Reading the Interface of a Ferritin Minibinder

The target is ferritin: MTVEEIFSTLTNHMLEGIMMHEQFISYYDFLGLCGYSKDHEKHFNEEAASYRRIYHYYITTYNKLLPQSKFPQPNVIPSSWLQYTRQEVDMKTKQNAVEQGLDKWVKWERSTYDLYQQLYAELISLDKFYDAEEIKCLIYDVKLELADAEQFQLNKISMNYDMTDIIH

The starting binder, 80 residues long, is: QSRRSRRREARQSAWQAFQDLYQGFHQQLSEIADRYDDDDDGDDDDDDDEEFEDELDDLFQQFLQQYLQALRQELREMRR

The predicted pose of the binder on its target:
């Protein structure tokens, strides 16, 4: 891969992550699961800051813009759920939503971790050590987020997705 | 209009707003890059680089704040 292709892939993936966390915020807020929604608001802000840092780094280092990509539209929220209020969503629906949401989140963080490690290795193979250092910080952050996401998923599985700590 | 239909429209509206923000952001990036790129004044020192970086930082901060505004508006509409 070229350096331009690596940074285009990186920033496009980050933009998709921003949009996916926005969808999770809406998803959990819609279901009345405010704790999960606030967690994803934090991740949304962190991803947006990382996108800004990486794109700013590329522009100032290479003195040119990345090619404009197609704006991503991840699909997290089932359209069938847009008919309910928080009070109308029963416990079984919330349990299924948490199971599906955690699965999507863990899969995203795992794919991100794998992608960032691949892009880091590509930059190293091109002798672009300063560029690779910019990705190294992202790998560390994603590793922590992946571990958190996996721990949440394991906790819910071991509790049989018990929702006793979720508001009715 | 049904609750499902209204909320679907609100989500589509928010997505269109995000797309419009993204397009405007890239247009402004291009305008900033053009102002600092074409002069080819390699004789300038750190002051011009600081102004370029400051403009980029301001644009990115503005973009993030507009994104957060659009997100909060979507959540408001989804709760109705």
């Amino acid at each position: 891969m070229t350096v331009e292709e690596i940074f285009s892939t990186l920033t496009n993936h980050m933009l998709e992550g921003i949009m996916m966390h926005e969808q999770f915020i809406s998803y959990y807020d819609f279901l009345g699961l405010c704790g999960y929604s606030k967690d994803h608001e934090k991740h949304f802000n962190e991803e947006a800051a990382s996108y800004r840092r990486i794109y700013h780094y590329y522009i100032t280092t290479y003195n040119k813009l990345l090619p404009q990509s197609k704006f991503p539209q991840p699909n997290v929220i089932p359209s069938s759920w847009l008919q309910y209020t928080r009070q109308e969503v029963d416990m079984k629906t919330k349990q299924n939503a948490v199971e599906q949401g955690l699965d999507k989140w863990v899969k995203w963080e795992r794919s991100t971790y794998d992608l960032y490690q691949q892009l880091y290795a590509e930059l190293i193979s091109l002798d672009k050590f300063y560029d690779a250092e910019e990705i190294k910080c992202l790998i560390y952050d994603v590793k922590l987020e992946l571990a958190d996401a996996e721990q949440f998923q394991l906790n819910k599985i071991s509790m049989n997705y018990d929702m006793t700590d979720i508001i009715h | 209009q049904s609750r499902r239909s209204r909320r679907r429209e609100a989500r589509q509206s928010a997505w269109q707003a995000f797309q419009d923000l993204y397009q405007g952001f890239h247009q402004q990036l291009s305008e900033i890059a053009d102002r600092y790129d074409d002069d080819d004044d390699g004789d300038d020192d750190d002051d011009d680089d600081e102004e370029f970086e400051d403009e980029l930082d301001d644009l990115f901060q503005q973009f993030l704040q507009q994104y957060l505004q659009a997100l909060r508006q979507e959540l408001r509409e989804m709760r109705r």

The site combines helical surfaces with long stretches of loop. The binder's first helix follows the target's loops, including Q68 to P74, and reaches target L82. Its second helix crosses a helical face bearing target E22, F44, R52, Y55, H56 and I59. All structures here are models, and whether a mutation strengthens, weakens or preserves binding is computed rather than measured. Each candidate is built on the running best and compared with it. Mutation positions always belong to the binder.

We begin with W to S at position 15, which is predicted to impair binding. The tryptophan, on the first helix, lies against target Q23 and the loop from F71 to P74. With serine, no reliable bound arrangement emerges. So small a side chain probably cannot replace the ring's broad surface, and W15 stays.

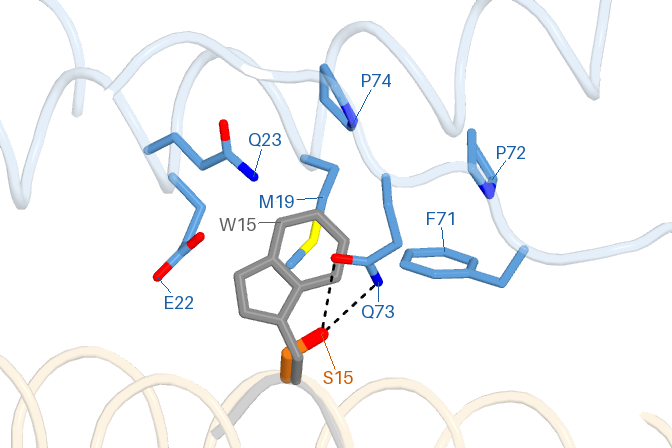
W to S at position 15 near target Q23 and F71 to P74, with the old side chain gray, the new one orange and target residues blue. Throughout, dashed lines are the polar contacts of just the one model drawn; the text counts only contacts that most of the models share.

With Q to N at position 23 and E to L at position 53, the binder is expected to bind more tightly. The shorter amide turns a glancing contact with target Q68 into a hydrogen bond. On the second helix, L53 touches target H56 and T60 more lightly than the glutamate did, but has no charge to shield from water. Either change could be responsible, and both enter the running best.

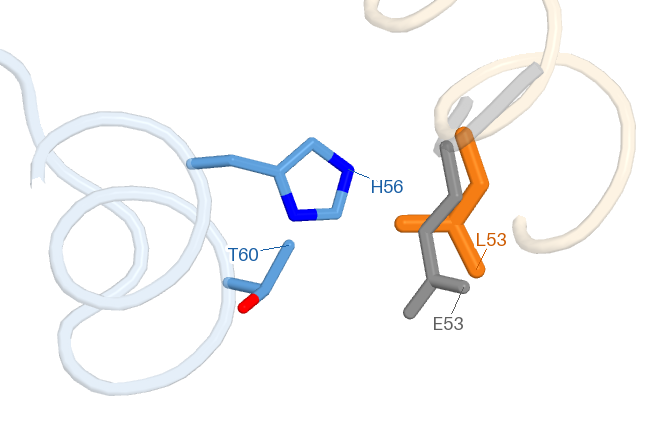
E to L at position 53, with target H56 and T60.

The next candidate combines L to M at position 29, L to M at position 75 and M to L at position 78. Its predicted binding is better. The binder shifts, and near the end of its second helix M75 trades target I25 for S26, F30 and W81, while L78 settles against target L82. Flexible methionine may suit this aromatic patch. M29 loses target Y55 and only grazes L65, so the other two look more helpful, though none is isolated. All three are kept.

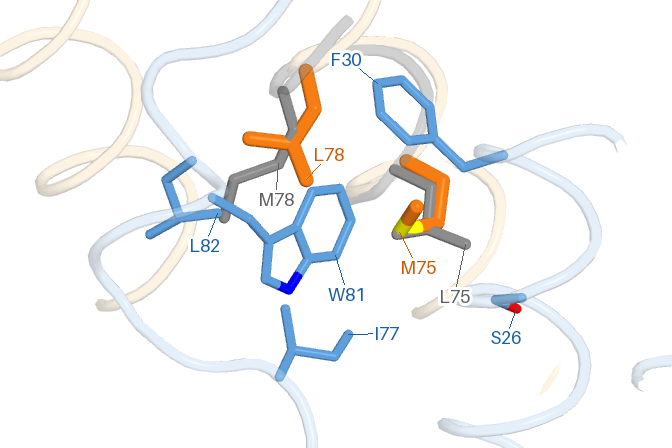
L to M at position 75 and M to L at position 78, with target S26, F30, W81 and L82 and the old binder laid onto the new pose.

A variant with Q to Y at position 19, D to I at position 57 and L to I at position 78 is predicted to bind far worse. No convincing complex forms, and the set is dropped. Binder Q19 had rested on target F71, and L78 on target L82. Binder D57 had lain against target R52 and hydrogen bonded to Y55 and H56. Isoleucine cannot make those bonds, which offers one possible explanation.

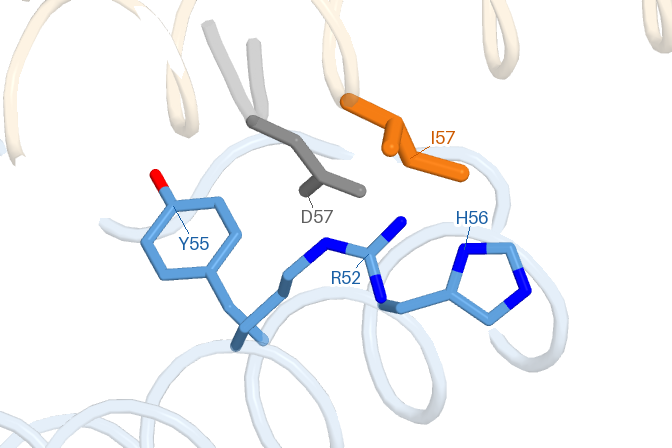
D to I at position 57, with target R52, Y55 and H56.

The computed affinity conferred by D to R at position 49 exceeds that of the running best. The aspartate, on the second helix, has no steady partner, and the arginine only brushes target T60. That contact hardly explains the gain. A positive charge may help this very acidic stretch of the binder, and R49 is carried forward.

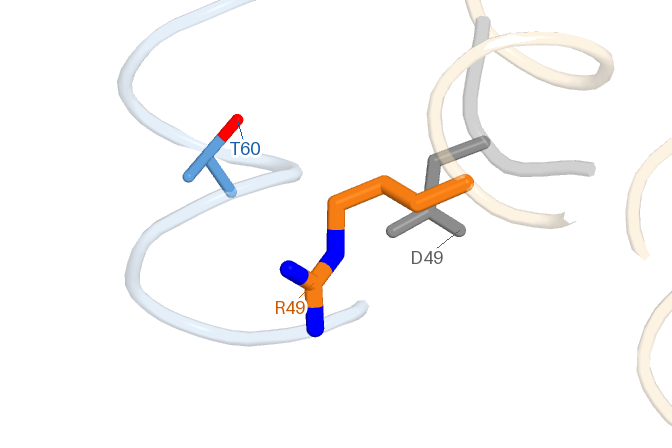
D to R at position 49, with target T60.

Introduced together, R to E at position 4, W to Y at position 15 and M to L at position 29 severely impair predicted binding. E4 loosens the arginine's hold on target L82 and Q83. Y15 hydrogen bonds to the backbone of target F71 but gives up the tryptophan's contacts with M19, P72 and P74. Position 29 skims target L65 either way. The smaller ring is a plausible cause, given the serine result, and the running best stands.

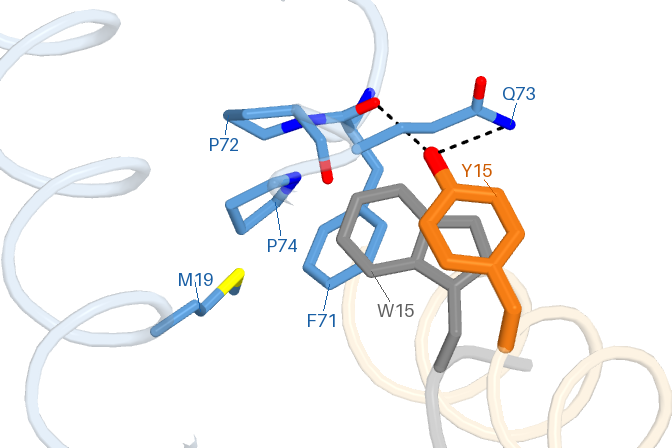
W to Y at position 15, with target M19 and F71 to P74.

Once Y to T at position 22 and D to F at position 57 are adopted, the modelled binding is far looser, with no dependable placement on the target. Binder Y22 had fitted among target L15, Q68, S69 and F71 and hydrogen bonded to S69, a reach that threonine lacks. Phenylalanine forfeits the salt bridge from binder D57 to target R52, along with its hydrogen bonds. Either loss might suffice, and neither mutation is kept.

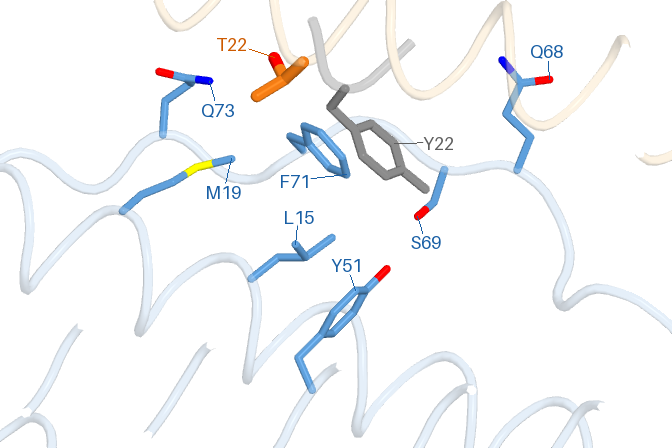
Y to T at position 22, with target L15, Q68, S69 and F71.

Now consider R to V at position 11, L to E at position 68 and E to V at position 74, whose predicted binding is about equivalent to the running best. In a shifted complex, position 11 exchanges a backbone hydrogen bond with target I77 for packing against L82. V74 removes a negative charge near target E22, but E68 leaves target F44 and brings another one there. These effects may cancel. The running best is unchanged.

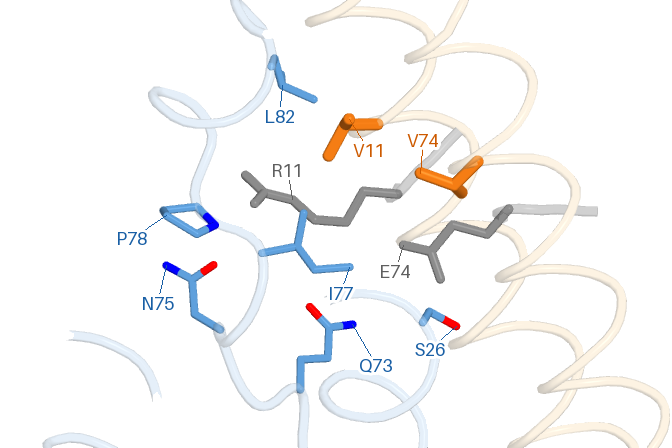
R to V at position 11 and E to V at position 74, with target S26, I77 and L82.

The variant with R to I at position 7 and D to G at position 57 is expected to bind far worse. It finds no credible binding position and is discarded. Isoleucine cannot reproduce the arginine's hydrogen bonds to the backbone of target L82 and Y84. Glycine removes the aspartate's bonds to target R52, Y55 and H56, and may also loosen the second helix.

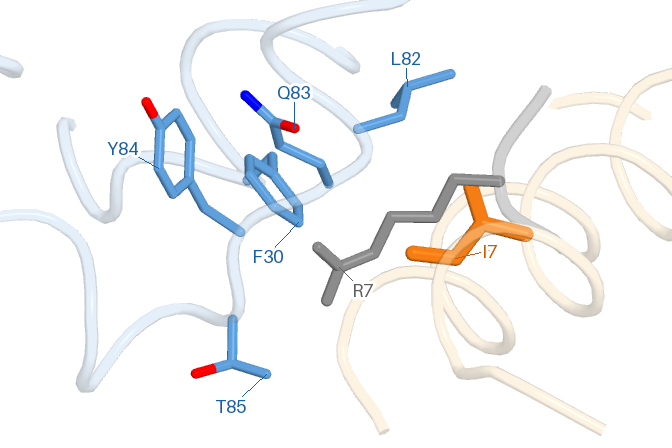
R to I at position 7, with target F30 and L82 to T85.

With R to P at position 8, predicted affinity trails that of the running best, so R8 stays. The arginine only grazes target L82, and proline has no steady contact. However, the binder shifts, and its R3 and R4 lose interactions with target L82, Q83 and E88. Proline lacks the backbone hydrogen a helix needs, so it probably distorts this end of the first helix.

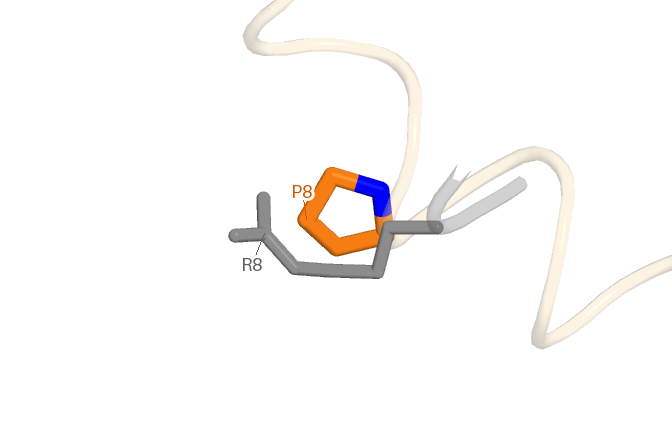
R to P at position 8, with the old binder laid onto the new pose and no target residue close enough to draw.

Introducing Q to D at position 19 and E to Y at position 74 improves computed binding. Neither adds much contact: D19 draws back from target F71, and Y74 just reaches target I77. The tyrosine does remove the like charge near target E22, this time with no new glutamate at position 68. The binder also shifts, and its Y67 gains a hydrogen bond to target Q23. Charge relief is a reasonable but unproven explanation, and both mutations are retained.

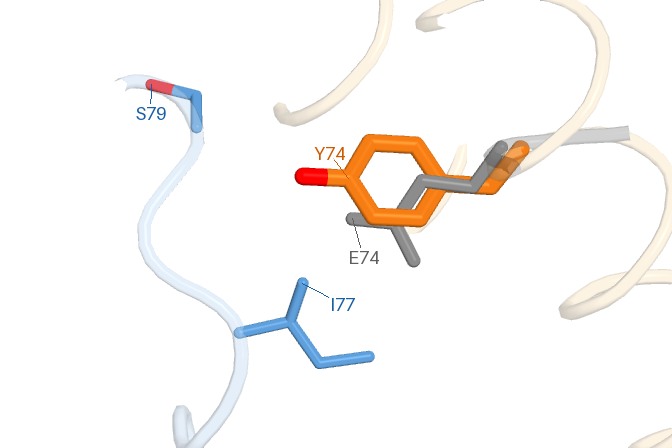
E to Y at position 74, with target I77 and S79 and the old binder laid onto the new pose.

With R to Y at position 7, F to I at position 52 and L to V at position 53, the binder is predicted to bind far more loosely. Y7 contacts target T85, where the arginine had skimmed S79 and L82. I52 keeps target L65 but loses I59, while V53 still meets target H56 and I59. Two smaller, beta-branched residues may fill this patch poorly and weaken the helix. None of the three is kept.

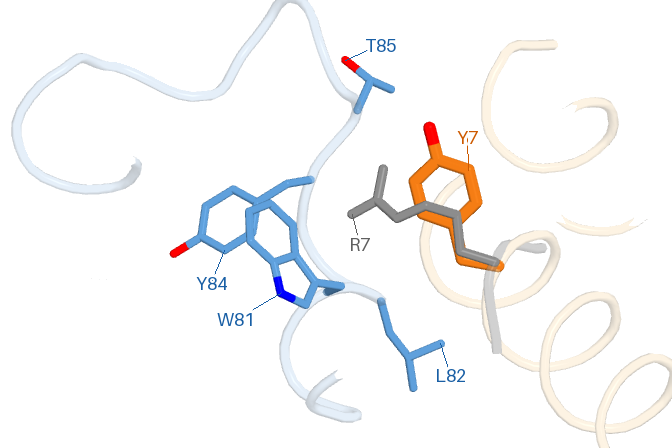
R to Y at position 7, with target W81, L82, Y84 and T85 and the old binder laid onto the new pose.

Another candidate carries M to F at position 29, L to Q at position 53 and D to H at position 57. Its computed binding is far worse, and it is set aside without a trustworthy complex. The methionine had only a light contact with target L65. Glutamine makes position 53 polar beside target H56 and I59, and histidine removes the negative charge beside target R52. Every replacement of binder D57 has accompanied a large predicted loss, though always alongside other mutations.

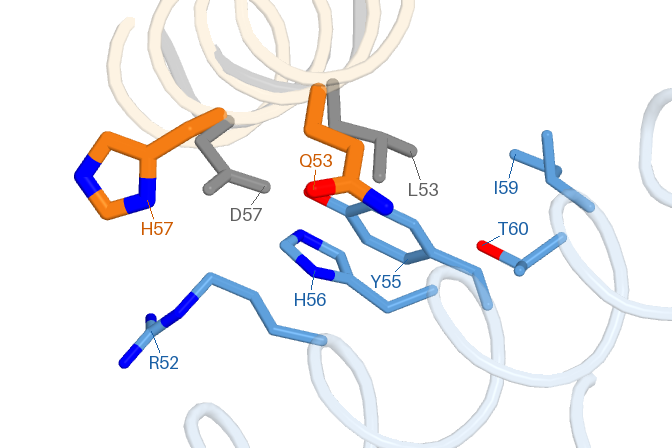
D to H at position 57 and L to Q at position 53, with target R52, Y55, H56, I59 and T60 and the variant laid onto the earlier design's pose.

The variant with Y to I at position 22 is predicted to bind far worse. Isoleucine keeps target F71 but loses L15, Q68 and the hydrogen bond to the S69 backbone. The bond from binder N23 to target Q68 also disappears. This single mutation isolates the importance of Y22, probably for both its ring and its hydroxyl, and the tyrosine stays.

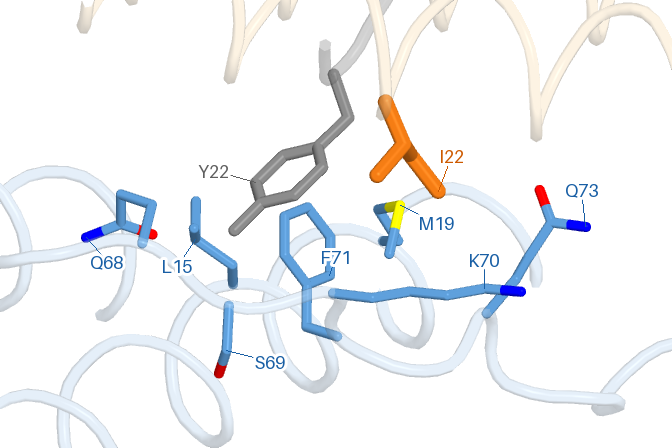
Y to I at position 22, with target L15, Q68, S69 and F71.

The affinity expected from R to K at position 11 and R to Q at position 80 roughly equals that of the running best. Lysine brushes target N75 just as arginine does, and position 80, at the binder's tail, has no steady partner in either form. Such peripheral positions seem tolerant, but the pair is not carried forward.

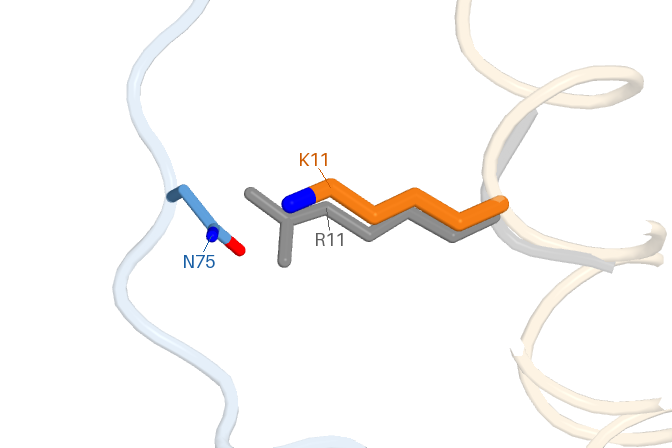
R to K at position 11, with target N75.

Together, D to S at position 19, H to F at position 26 and F to S at position 60 greatly impair predicted binding. No reliable complex remains, and the running best stands. Binder D19 had only skimmed target F71, and H26 had leaned on target Q68. Binder F60 had covered target A48, Y51 and Y55. Serine would leave that largely nonpolar surface unfilled, making it the leading suspect.

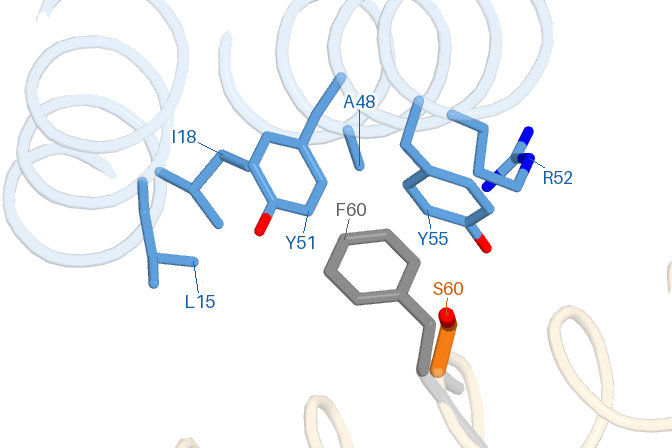
F to S at position 60, with target A48, Y51, R52 and Y55 and the variant laid onto the earlier design's pose.

With R to Q at position 6 and R to Y at position 7, the binder is expected to bind about as before, and neither is adopted. Position 6 has no steady contact either way, while Y7 lies more fully against target S79 and L82. Since Y7 is tolerated here, the earlier loss involving it more likely came from positions 52 and 53.

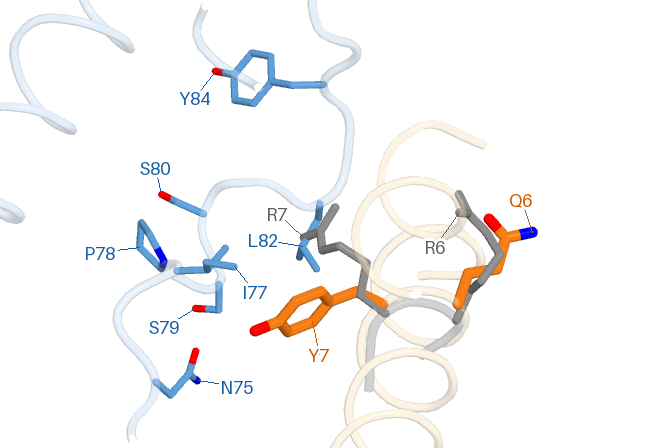
R to Y at position 7 and R to Q at position 6, with target S79, L82 and Y84.

The next candidate has F to G at position 18, H to Y at position 26 and L to F at position 71. Its predicted binding is better. G18 gives up most of the ring's contact with target F71 and Q73. Y26 keeps target Q68, adds P67 and hydrogen bonds to the backbone of L66 and P67. Binder F71 keeps target Q23 and trades E22 and S26 for the nonpolar I77. The new rings may outweigh the lost one, and all three mutations are kept.

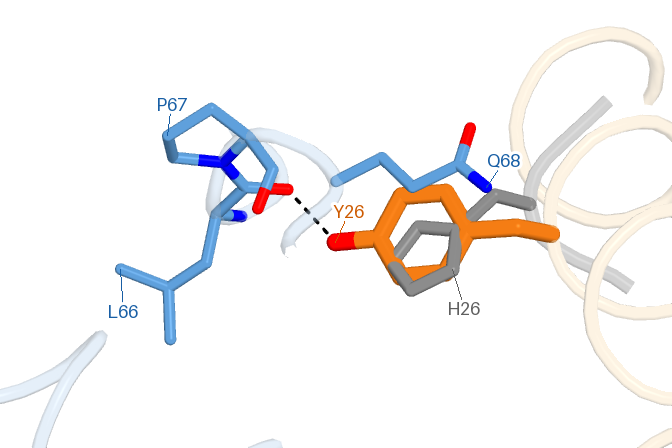
H to Y at position 26, with target L66, P67 and Q68.

That candidate is the overall best, with a confidently modelled interface and far better predicted binding than the start. Its sequence is: QSRRSRRREARQSAWQAGDDLYNGFYQQMSEIADRYDDDDDGDDDDDDREEFLDELDDLFQQFLQQYLQAFRQYMRELRR

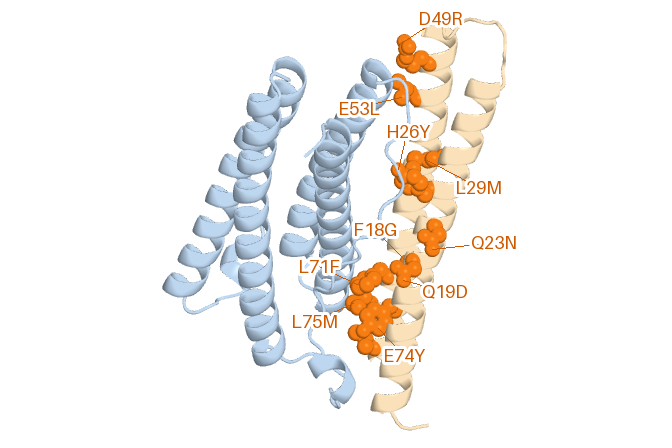
The whole final complex, with the target pale blue, the binder pale orange and side chains that differ from the start as orange spheres.

On the binder's first helix, the predictions favor large aromatic side chains that can also hydrogen bond to the target's loop. The firmest evidence is for W15, beside target Q73 to N75, and Y22, among target L15, Q68, S69 and F71. Binder N23 and Y26 add bonds to target L66 through Q68, although each arrived with other mutations.

On the second helix, they favor substantial nonpolar residues: F52 and L53 against target I59, F60 against target Y51 and Y55, and F71, M75 and L78 across target I77, F30 and W81. They also favor arginine at position 49 and, less directly, aspartate at position 57 for hydrogen bonds to target Y55 and H56. They argue against shrinking positions 15 and 22 or putting proline into the first helix, and more tentatively against small residues at 52 and 60 or added negative charge near target E22.